# Fitting a minibinder to an acidic site on an LprI-like domain

A surface that mixes carboxylates with exposed nonpolar side chains poses a chemical problem: a binder must cover the nonpolar patches without stranding the charges away from water. Here that surface belonged to a lysozyme inhibitor LprI-like N-terminal domain-containing protein from an unclassified Mesorhizobium. All structures and changes in binding were computed, not measured.

Target sequence: MRLLFVSASLAVMAAASTAQAQECDRNDDSQQMMNICAGEDYQAADAKLNQAYKDLIGRNDDKGRKLLQVAQRAWIAFRDTECAYTTTDSEGGSIHPMEVSQCLTELTDQRIKQLTAGANCREGDASCASPDEDGDLNNELQ

Starting 75-residue minibinder: SVEAVRRELLGNPPPGQGGKYMDENGEPTPEAREYLAEQLAAGVITEEEEAELYAKMQYQYEKWKAYRERQRERR

Co-folded model of the target and the binder:
Amino acid sequence: MRLLFVSASLAVMAAASTAQAQECDRNDDSQQMMNICAGEDYQAADAKLNQAYKDLIGRNDDKGRKLLQVAQRAWIAFRDTECAYTTTDSEGGSIHPMEVSQCLTELTDQRIKQLTAGANCREGDASCASPDEDGDLNNELQ
Amino acid sequence: SVEAVRRELLGNPPPGQGGKYMDENGEPTPEAREYLAEQLAAGVITEEEEAELYAKMQYQYEKWKAYRERQRERR
Repeated sequence: MRLLFVSASLAVMAAASTAQAQECDRNDDSQQMMNICAGEDYQAADAKLNQAYKDLIGRNDDKGRKLLQVAQRAWIAFRDTECAYTTTDSEGGSIHPMEVSQCLTELTDQRIKQLTAGANCREGDASCASPDEDGDLNNELQ
Repeated sequence: SVEAVRRELLGNPPPGQGGKYMDENGEPTPEAREYLAEQLAAGVITEEEEAELYAKMQYQYEKWKAYRERQRERR
């Protein structure tokens, strides 16, 4: 009924096509290409995060899954707002997309490590039985 | 407006895309110096804002240069 008049959907696909027309060339020193390459690095980290999350979710009972889902939503909100805050100095500048992507990638890589460690502990790894000894916050605050 | 000046100055890329306002050595171009001098004389920006804009240009150049060096190490 509206196949010919879904122009808004076509406009969205056109924008996505424009983004997909430029692939990362790490030999291109232009800021525009560096923004693209940093974005690809983030997309790769995000894909790894989604896989780590799926693995950990599958190792939990219903209560564990609900708690992890809430924790993950809170972490996503933290990631997005932290990176918006730490990149304010470059807002409106040509480097800004690159700096946002680098921030997102760094936080995402840290989260992948946390979720991977959690999955190992759910697998029954006895070395994960008690993380109480890793409570010294002084080393993290320095 | 100061925001319009900031967007014009920092929205132009560093040298890797033929930068209008920074040369390849990280120095503001004559175009940048003339543009900012005009905005200062017109009262659009203050001397403090001009200094801050120069500092942000340098910050943007250094970030571009650092990322370029990391990418060349990955090659």

The binder's third helix lay across the target's helical residues Met34, Ala38, Ile95 and Met98, with acidic Asp29, Asp41, Asp89 and Glu99 nearby. Its first helix and the following loop met the target around Gln31 and Ser94. Each candidate was made from, and compared with, the best design so far, called the baseline.

## Candidate 1: Pro14Leu/Gln71Asn

Binder Pro14, in the loop, rested against target Gln31, and Gln71, in the third helix, hydrogen-bonded to target Arg26. Predicted binding showed a loss relative to the baseline. No reliable pose emerged, so neither the freer loop nor the shorter amide could be blamed.

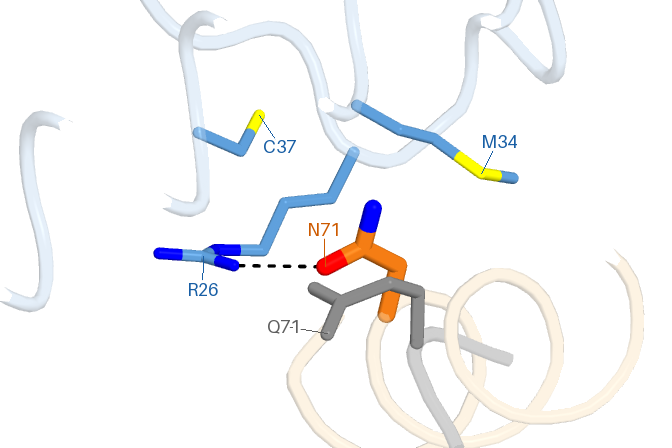
Gln71Asn near target Arg26, Met34 and Cys37, with the old side chain gray, the new one orange and target residues blue. In every panel, a dashed line is a polar contact in that particular model; the text counts only contacts that most of the models share.

## Candidate 2: Gly16Tyr/Tyr67Lys/Arg70Tyr/Arg75Gln

In the binder, Gly16 lacked a steady contact, Arg70 grazed target Gln102, and terminal Arg75 engaged target Arg26, Asn27 and Asp29. Tyr67, in the third helix, packed against target Met34, Ala38, Met98 and Gln102 and hydrogen-bonded to the Ala38 backbone.

The bottom line was far poorer predicted binding, with no dependable pose. Putting a charge into a largely nonpolar patch was a plausible cause, though the other changes may have contributed.

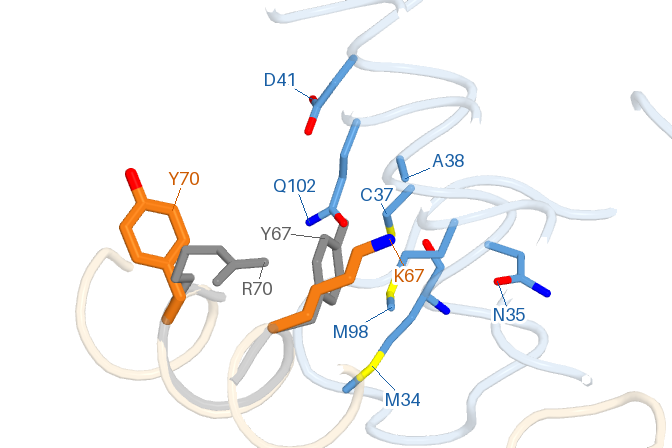
Tyr67Lys and Arg70Tyr laid onto the earlier pose, near target Met34, Ala38, Asp41, Met98 and Gln102.

## Candidate 3: Gly16Gln/Tyr67Trp

These changes enlarged the binder's contact-free loop glycine and the tyrosine over the target's methionines. With them in place, the binder was expected to bind much worse, and its placement was uncertain. Tryptophan may have fitted poorly while giving up the tyrosine hydroxyl, but the loop change was not tested separately.

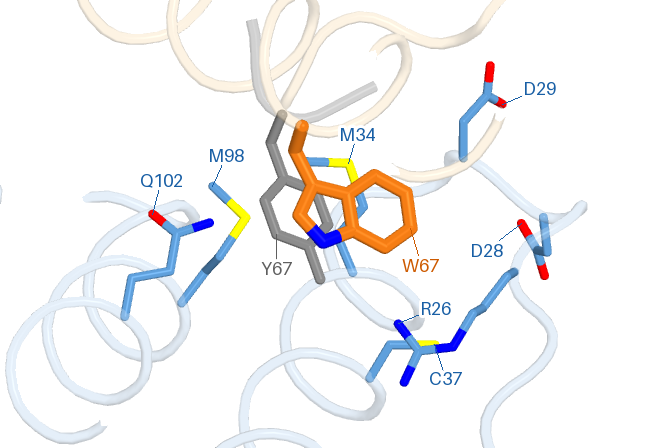
Tyr67Trp with target Arg26, Asp29, Met34, Met98 and Gln102.

## Candidate 4: Gln60His/Lys63Arg

In the binder's third helix, Gln60 hydrogen-bonded to target Ser94 and packed against Ile95, while Lys63 lay against target Ile95 and Glu99. The predicted outcome was a loss of binding. Both replacements carried bulkier end groups, but without a trustworthy pose the cause stayed open.

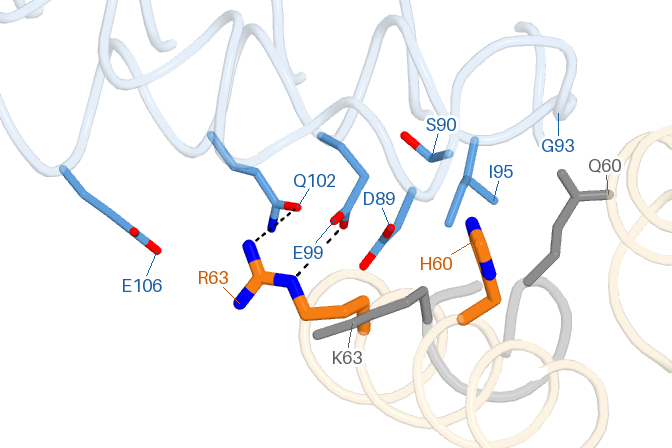
Gln60His and Lys63Arg near target Asp89, Ile95 and Glu99.

## Candidate 5: Asn12Gly/Gly16Pro/Gln58Arg/Lys65Ala

Binder Asn12, in the loop, only brushed target Ser94; Gly16 and the third-helix residues Gln58 and Lys65 had no lasting contacts. The model indicated a weaker interface and gave no firm pose. So little direct contact was at stake that an effect on the binder's own shape seemed possible.

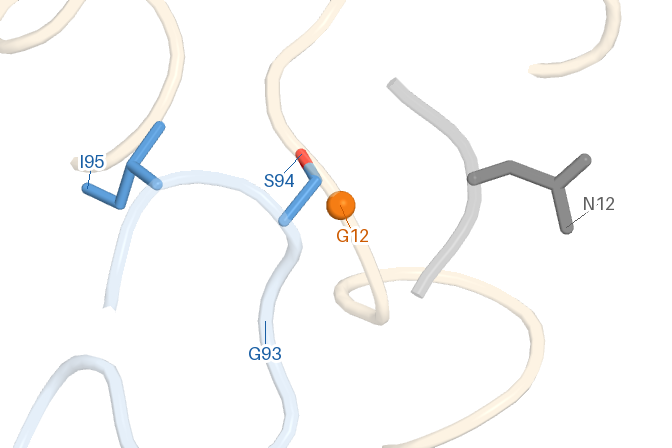
Asn12Gly laid onto the earlier pose, beside target Gly93, Ser94 and Ile95.

## Candidate 6: Pro13Leu/Lys63Arg

Binder Pro13 grazed target Gln31 and Ser94, and Lys63 lay against target Ile95 and Glu99. Adding these changes was predicted to make binding little different, so the baseline stayed.

Arg63 kept the packing and formed a salt bridge with target Glu99, while Leu13 only skimmed Ser94. Binder Pro15 replaced Pro14 against target Gln31, and binder Arg6 lost its bond to the target Glu91 backbone. Gains and losses may have cancelled.

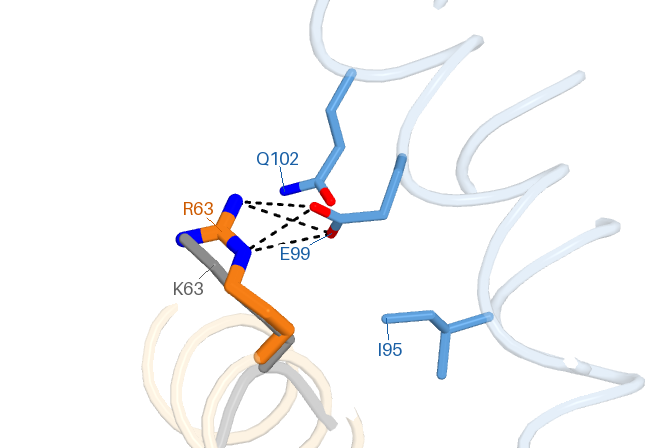
Lys63Arg beside target Ile95, Glu99 and Gln102.

## Candidate 7: Tyr59Arg/Gln60His/Gln71Tyr/Arg75Gln

Binder Tyr59, Gln60 and Gln71 hydrogen-bonded to target Glu99, Ser94 and Arg26, respectively, and Arg75 paired with target Asp29. Predicted binding came out roughly level with the baseline, which was retained.

Arg59 formed a salt bridge with target Asp89, and Tyr71 spread across the target's 25–29 loop, Met34 and Cys37. However, His60 lost the Ser94 bonds, Gln75 lost the salt bridge, and binder Trp64 and Tyr67 lost bonds to the target backbone. The new contacts apparently only replaced old ones.

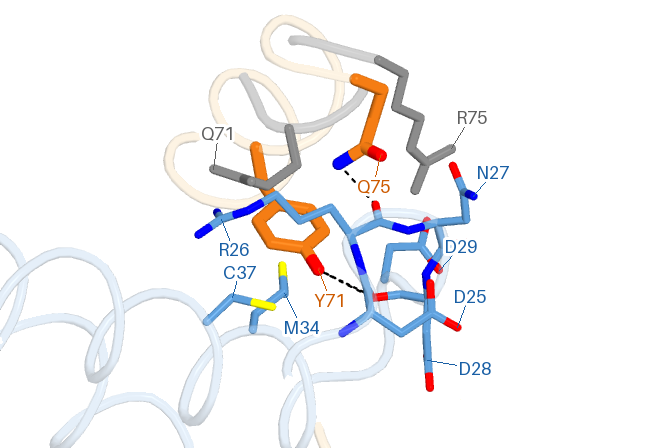
Gln71Tyr and Arg75Gln with target Asp25, Arg26, Asn27, Asp28 and Asp29.

## Candidate 8: Arg6Ile/Pro14Leu/Pro15Gly/Tyr59Arg

Binder Arg6, in the first helix, bonded to the backbone of target Asp89 and Glu91. Pro14 touched target Gln31, Pro15 had no steady partner, and Tyr59 bonded to target Glu99. The net result was improved predicted binding, and all four changes entered the baseline.

Ile6 packed against target Gly92, and Leu14 formed a backbone-to-backbone hydrogen bond with target Gln31, beside which Gly15 lay loosely. Arg59 paired with target Asp89. Removing prolines frees backbone NH groups, and arginine complements a carboxylate, but Leu14 and Arg59 had each appeared before without a gain, so the credit belonged to the combination.

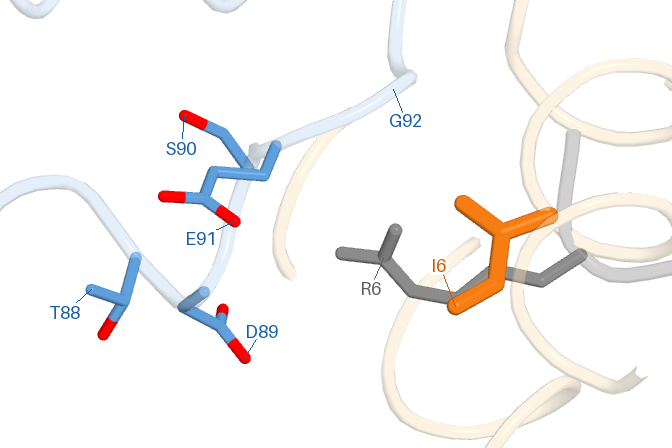
Arg6Ile beside target Asp89, Glu91 and Gly92.

## Candidate 9: Ile6Arg/Gly16Pro

Binder Ile6 rested on target Gly92, and Gly16 now grazed target Asp29. Thus altered, the binder was expected to bind about the same, and neither change was kept. Arg6 recovered its backbone bonds to target Asp89 and Glu91, and Pro16 packed against target Asp29. Position 6 seemed to accept either chemistry.

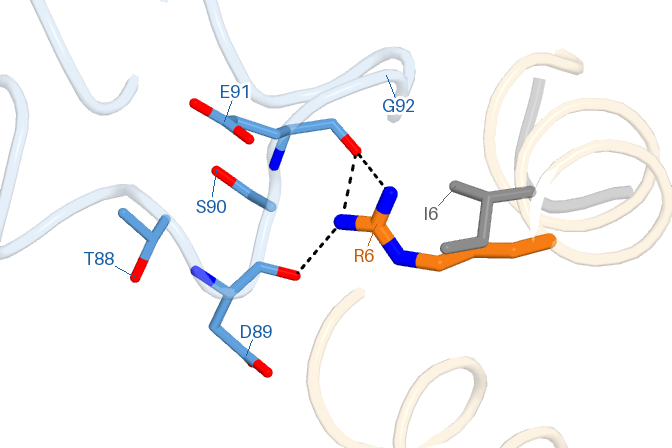
Ile6Arg beside target Asp89, Glu91 and Gly92.

## Candidate 10: Arg59Tyr/Lys63Ile

Binder Arg59 paired with target Asp89, while Lys63 now bridged target Asp89 and Glu99 and packed against Ile95. The computed outcome was a large loss of binding, with no credible pose. Removing both positive charges probably left the target's carboxylates poorly compensated. The starting design had accommodated Tyr59, which cast more suspicion on Ile63.

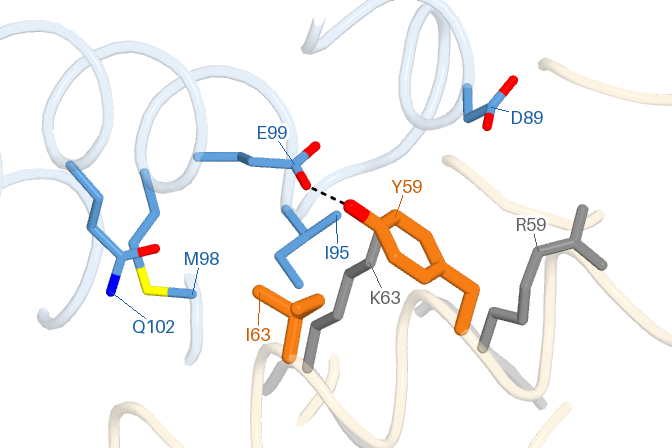
Lys63Ile and Arg59Tyr near target Asp89, Ile95 and Glu99.

## Candidate 11: Leu10Ile/Gly16Pro

Binder Leu10, at the end of the first helix, shared a backbone hydrogen bond with target Ser94, and Gly16 lay lightly against target Asp29. The model indicated a stronger interface, and both changes were carried forward.

Ile10 kept the bond and added packing against target Ser90 and Gly93. Pro16 packed against target Asp29, and binder Gln60 gained a bond to target Asp89. Since Pro16 had brought no gain in candidate 9, the likelier contributor was isoleucine, whose branched side chain could sit close to a loop of small residues.

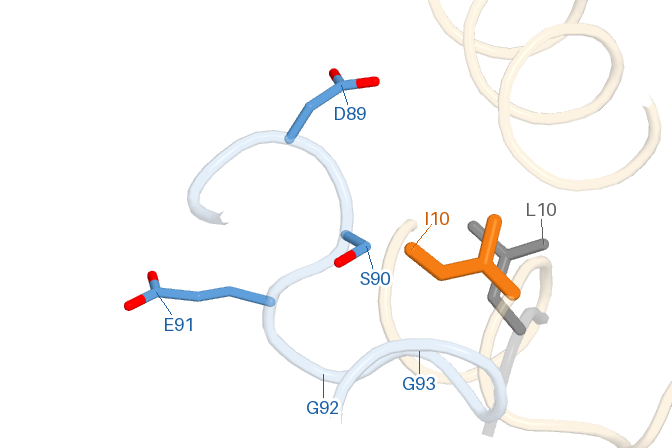
Leu10Ile with target Asp89, Ser90, Gly92 and Gly93.

## Candidate 12: Met57Leu/Gln71Asn

Binder Met57, in the third helix, had no steady contact, and Gln71 now only skimmed target Arg26. These changes were expected to leave binding much as it was, and were not adopted. Asn71 hydrogen-bonded to and packed against Arg26, but binder Arg68 and Arg75 lost salt bridges to target Asp29, perhaps offsetting this.

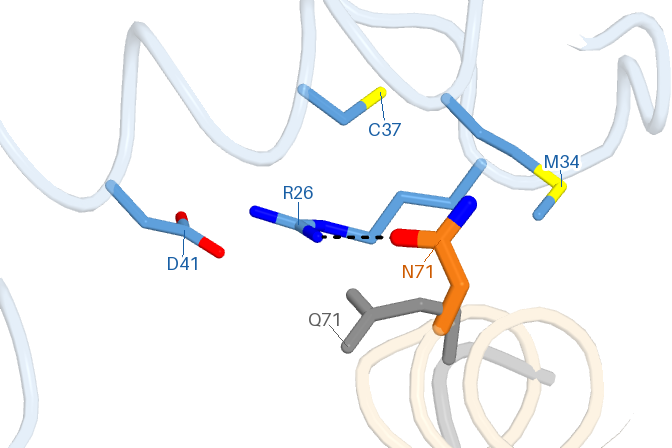
Gln71Asn near target Arg26, Met34, Cys37 and Asp41.

## Candidate 13: Lys65Ala/Gln71Asn

Binder Lys65 had no lasting target partner, and Gln71 grazed target Arg26. Predicted binding fell below the baseline.

Asn71 again engaged Arg26. Farther away, binder Ile10 moved from target Gly93 toward Asp89, and its backbone bond to target Ser94 passed to binder Gly11. This slip may have been costly, although the contacts did not show how either change caused it.

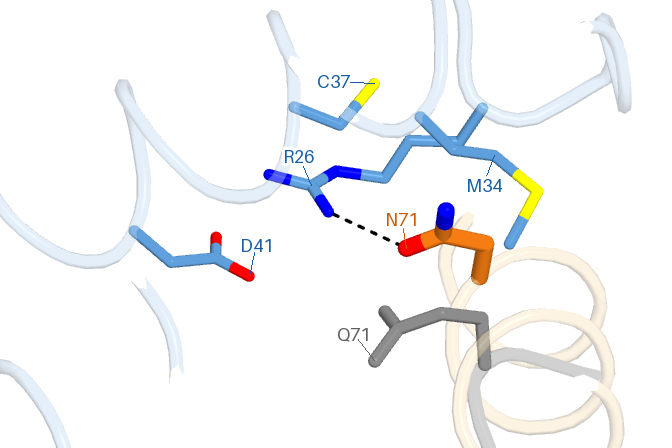
Gln71Asn with target Arg26, Met34, Cys37 and Asp41.

## Candidate 14: Gly19Asn/Gln71Asn

Binder Gly19 sat in the loop without a steady contact, and Gln71 was still at the fringe of target Arg26. On balance, predicted binding improved, and the pair joined the baseline.

Asn71 bonded to and packed against Arg26, binder Arg74 also packed there, and binder Trp64 gained packing on target Gln31. Asn19 made no steady contact. Because Asn71 had given no gain with other partners, Asn19 may have helped indirectly, perhaps by shaping the loop.

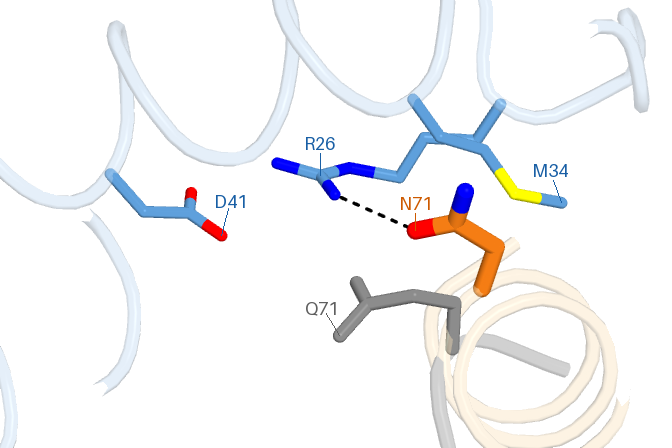
Gln71Asn beside target Arg26, Met34 and Asp41.

## Candidate 15: Gln58Arg/Lys65Ala

Neither Gln58 nor Lys65, both in the binder's third helix, held a steady target contact. With the replacements in place, the binder was predicted to bind far worse.

The new side chains also lacked contacts, yet binder Ile10 slipped away from target Gly93 and Ser94 as in candidate 13. Every candidate containing Lys65Ala had fared worse, suggesting an indirect role for that lysine, though it was never changed alone.

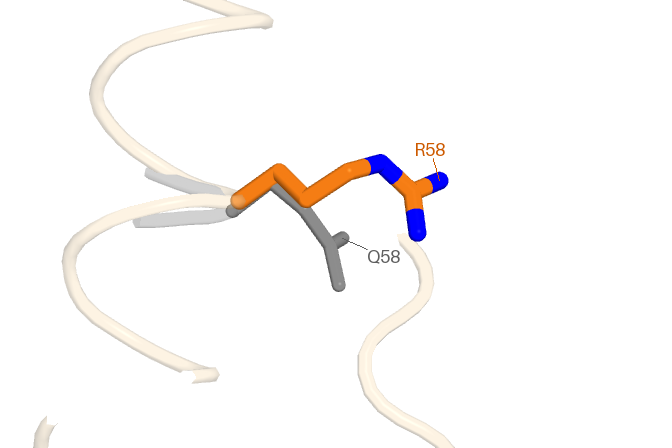
Gln58Arg, with the old binder laid onto the new pose and no target residue close enough to draw.

## Candidate 16: Lys63Arg/Tyr67Met

Binder Lys63 bridged target Asp89 and Glu99, and Tyr67 covered the patch around target Met34 and Met98. The predicted outcome was a large loss of binding.

Arg63 paired only with Glu99. Met67 kept nonpolar packing but lost the bond to the target Ala38 backbone and the contact with Gln102, and binder Ile10 again let go of target Ser94. Arg63 had been tolerated in candidate 6, whereas every replacement of Tyr67 accompanied a large loss, so the missing tyrosine was the likelier cause.

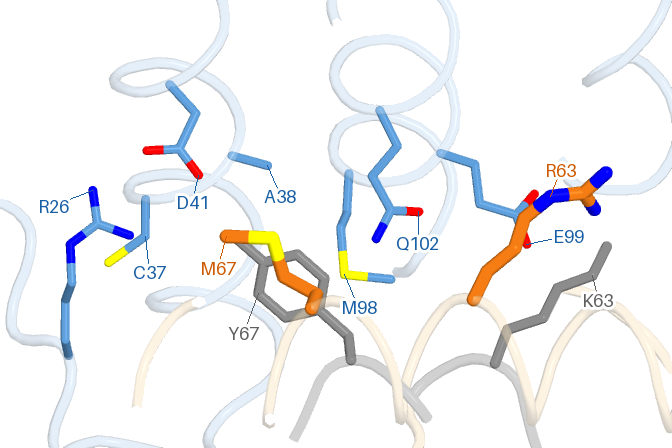
Tyr67Met and Lys63Arg with target Cys37, Ala38, Met98, Glu99 and Gln102.

## The final design

Candidate 14 was the best overall, with a confidently modelled interface and far better predicted binding than the start. It carried Arg6Ile/Leu10Ile/Pro14Leu/Pro15Gly/Gly16Pro/Gly19Asn/Tyr59Arg/Gln71Asn.

Final sequence: SVEAVIRELIGNPLGPQGNKYMDENGEPTPEAREYLAEQLAAGVITEEEEAELYAKMQRQYEKWKAYRERNRERR

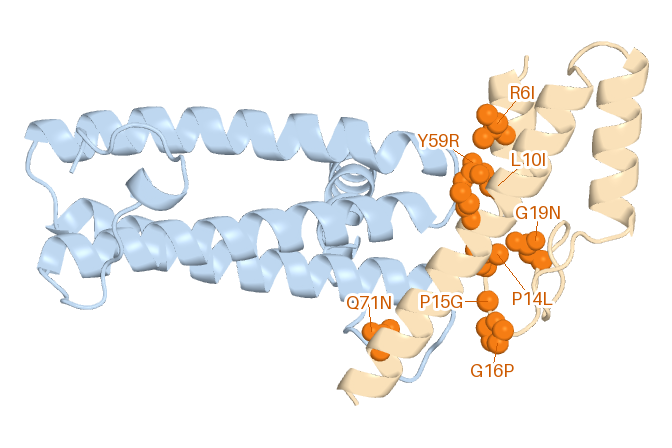
The final complex, with the target pale blue, the binder pale orange and side chains differing from the start as orange spheres.

## What this target wants from a binder

The predictions favored tyrosine at binder position 67, with a ring to cover target Met34, Ala38 and Met98 and a hydroxyl able to reach the backbone. Binder Trp64, never varied, packed alongside on target Gln31 and Met34. Positive side chains at binder positions 56, 59 and 63 met target Asp89, with Lys63 also reaching Glu99. Binder arginines 72 and 75 paired with target Asp29, and Arg74 with Asp41.

At the edges, the favored combinations placed binder Ile10 against target Gly93, a small amide at position 71 against target Arg26, and binder backbone groups at positions 10 and 14 within bonding reach of target Ser94 and Gln31.

The predictions argued against replacing binder Tyr67, removing the charges at 59 and 63 together, or assuming that a residue without contacts, such as Lys65, was free to change. Because changes always came in groups, each preference remained an inference.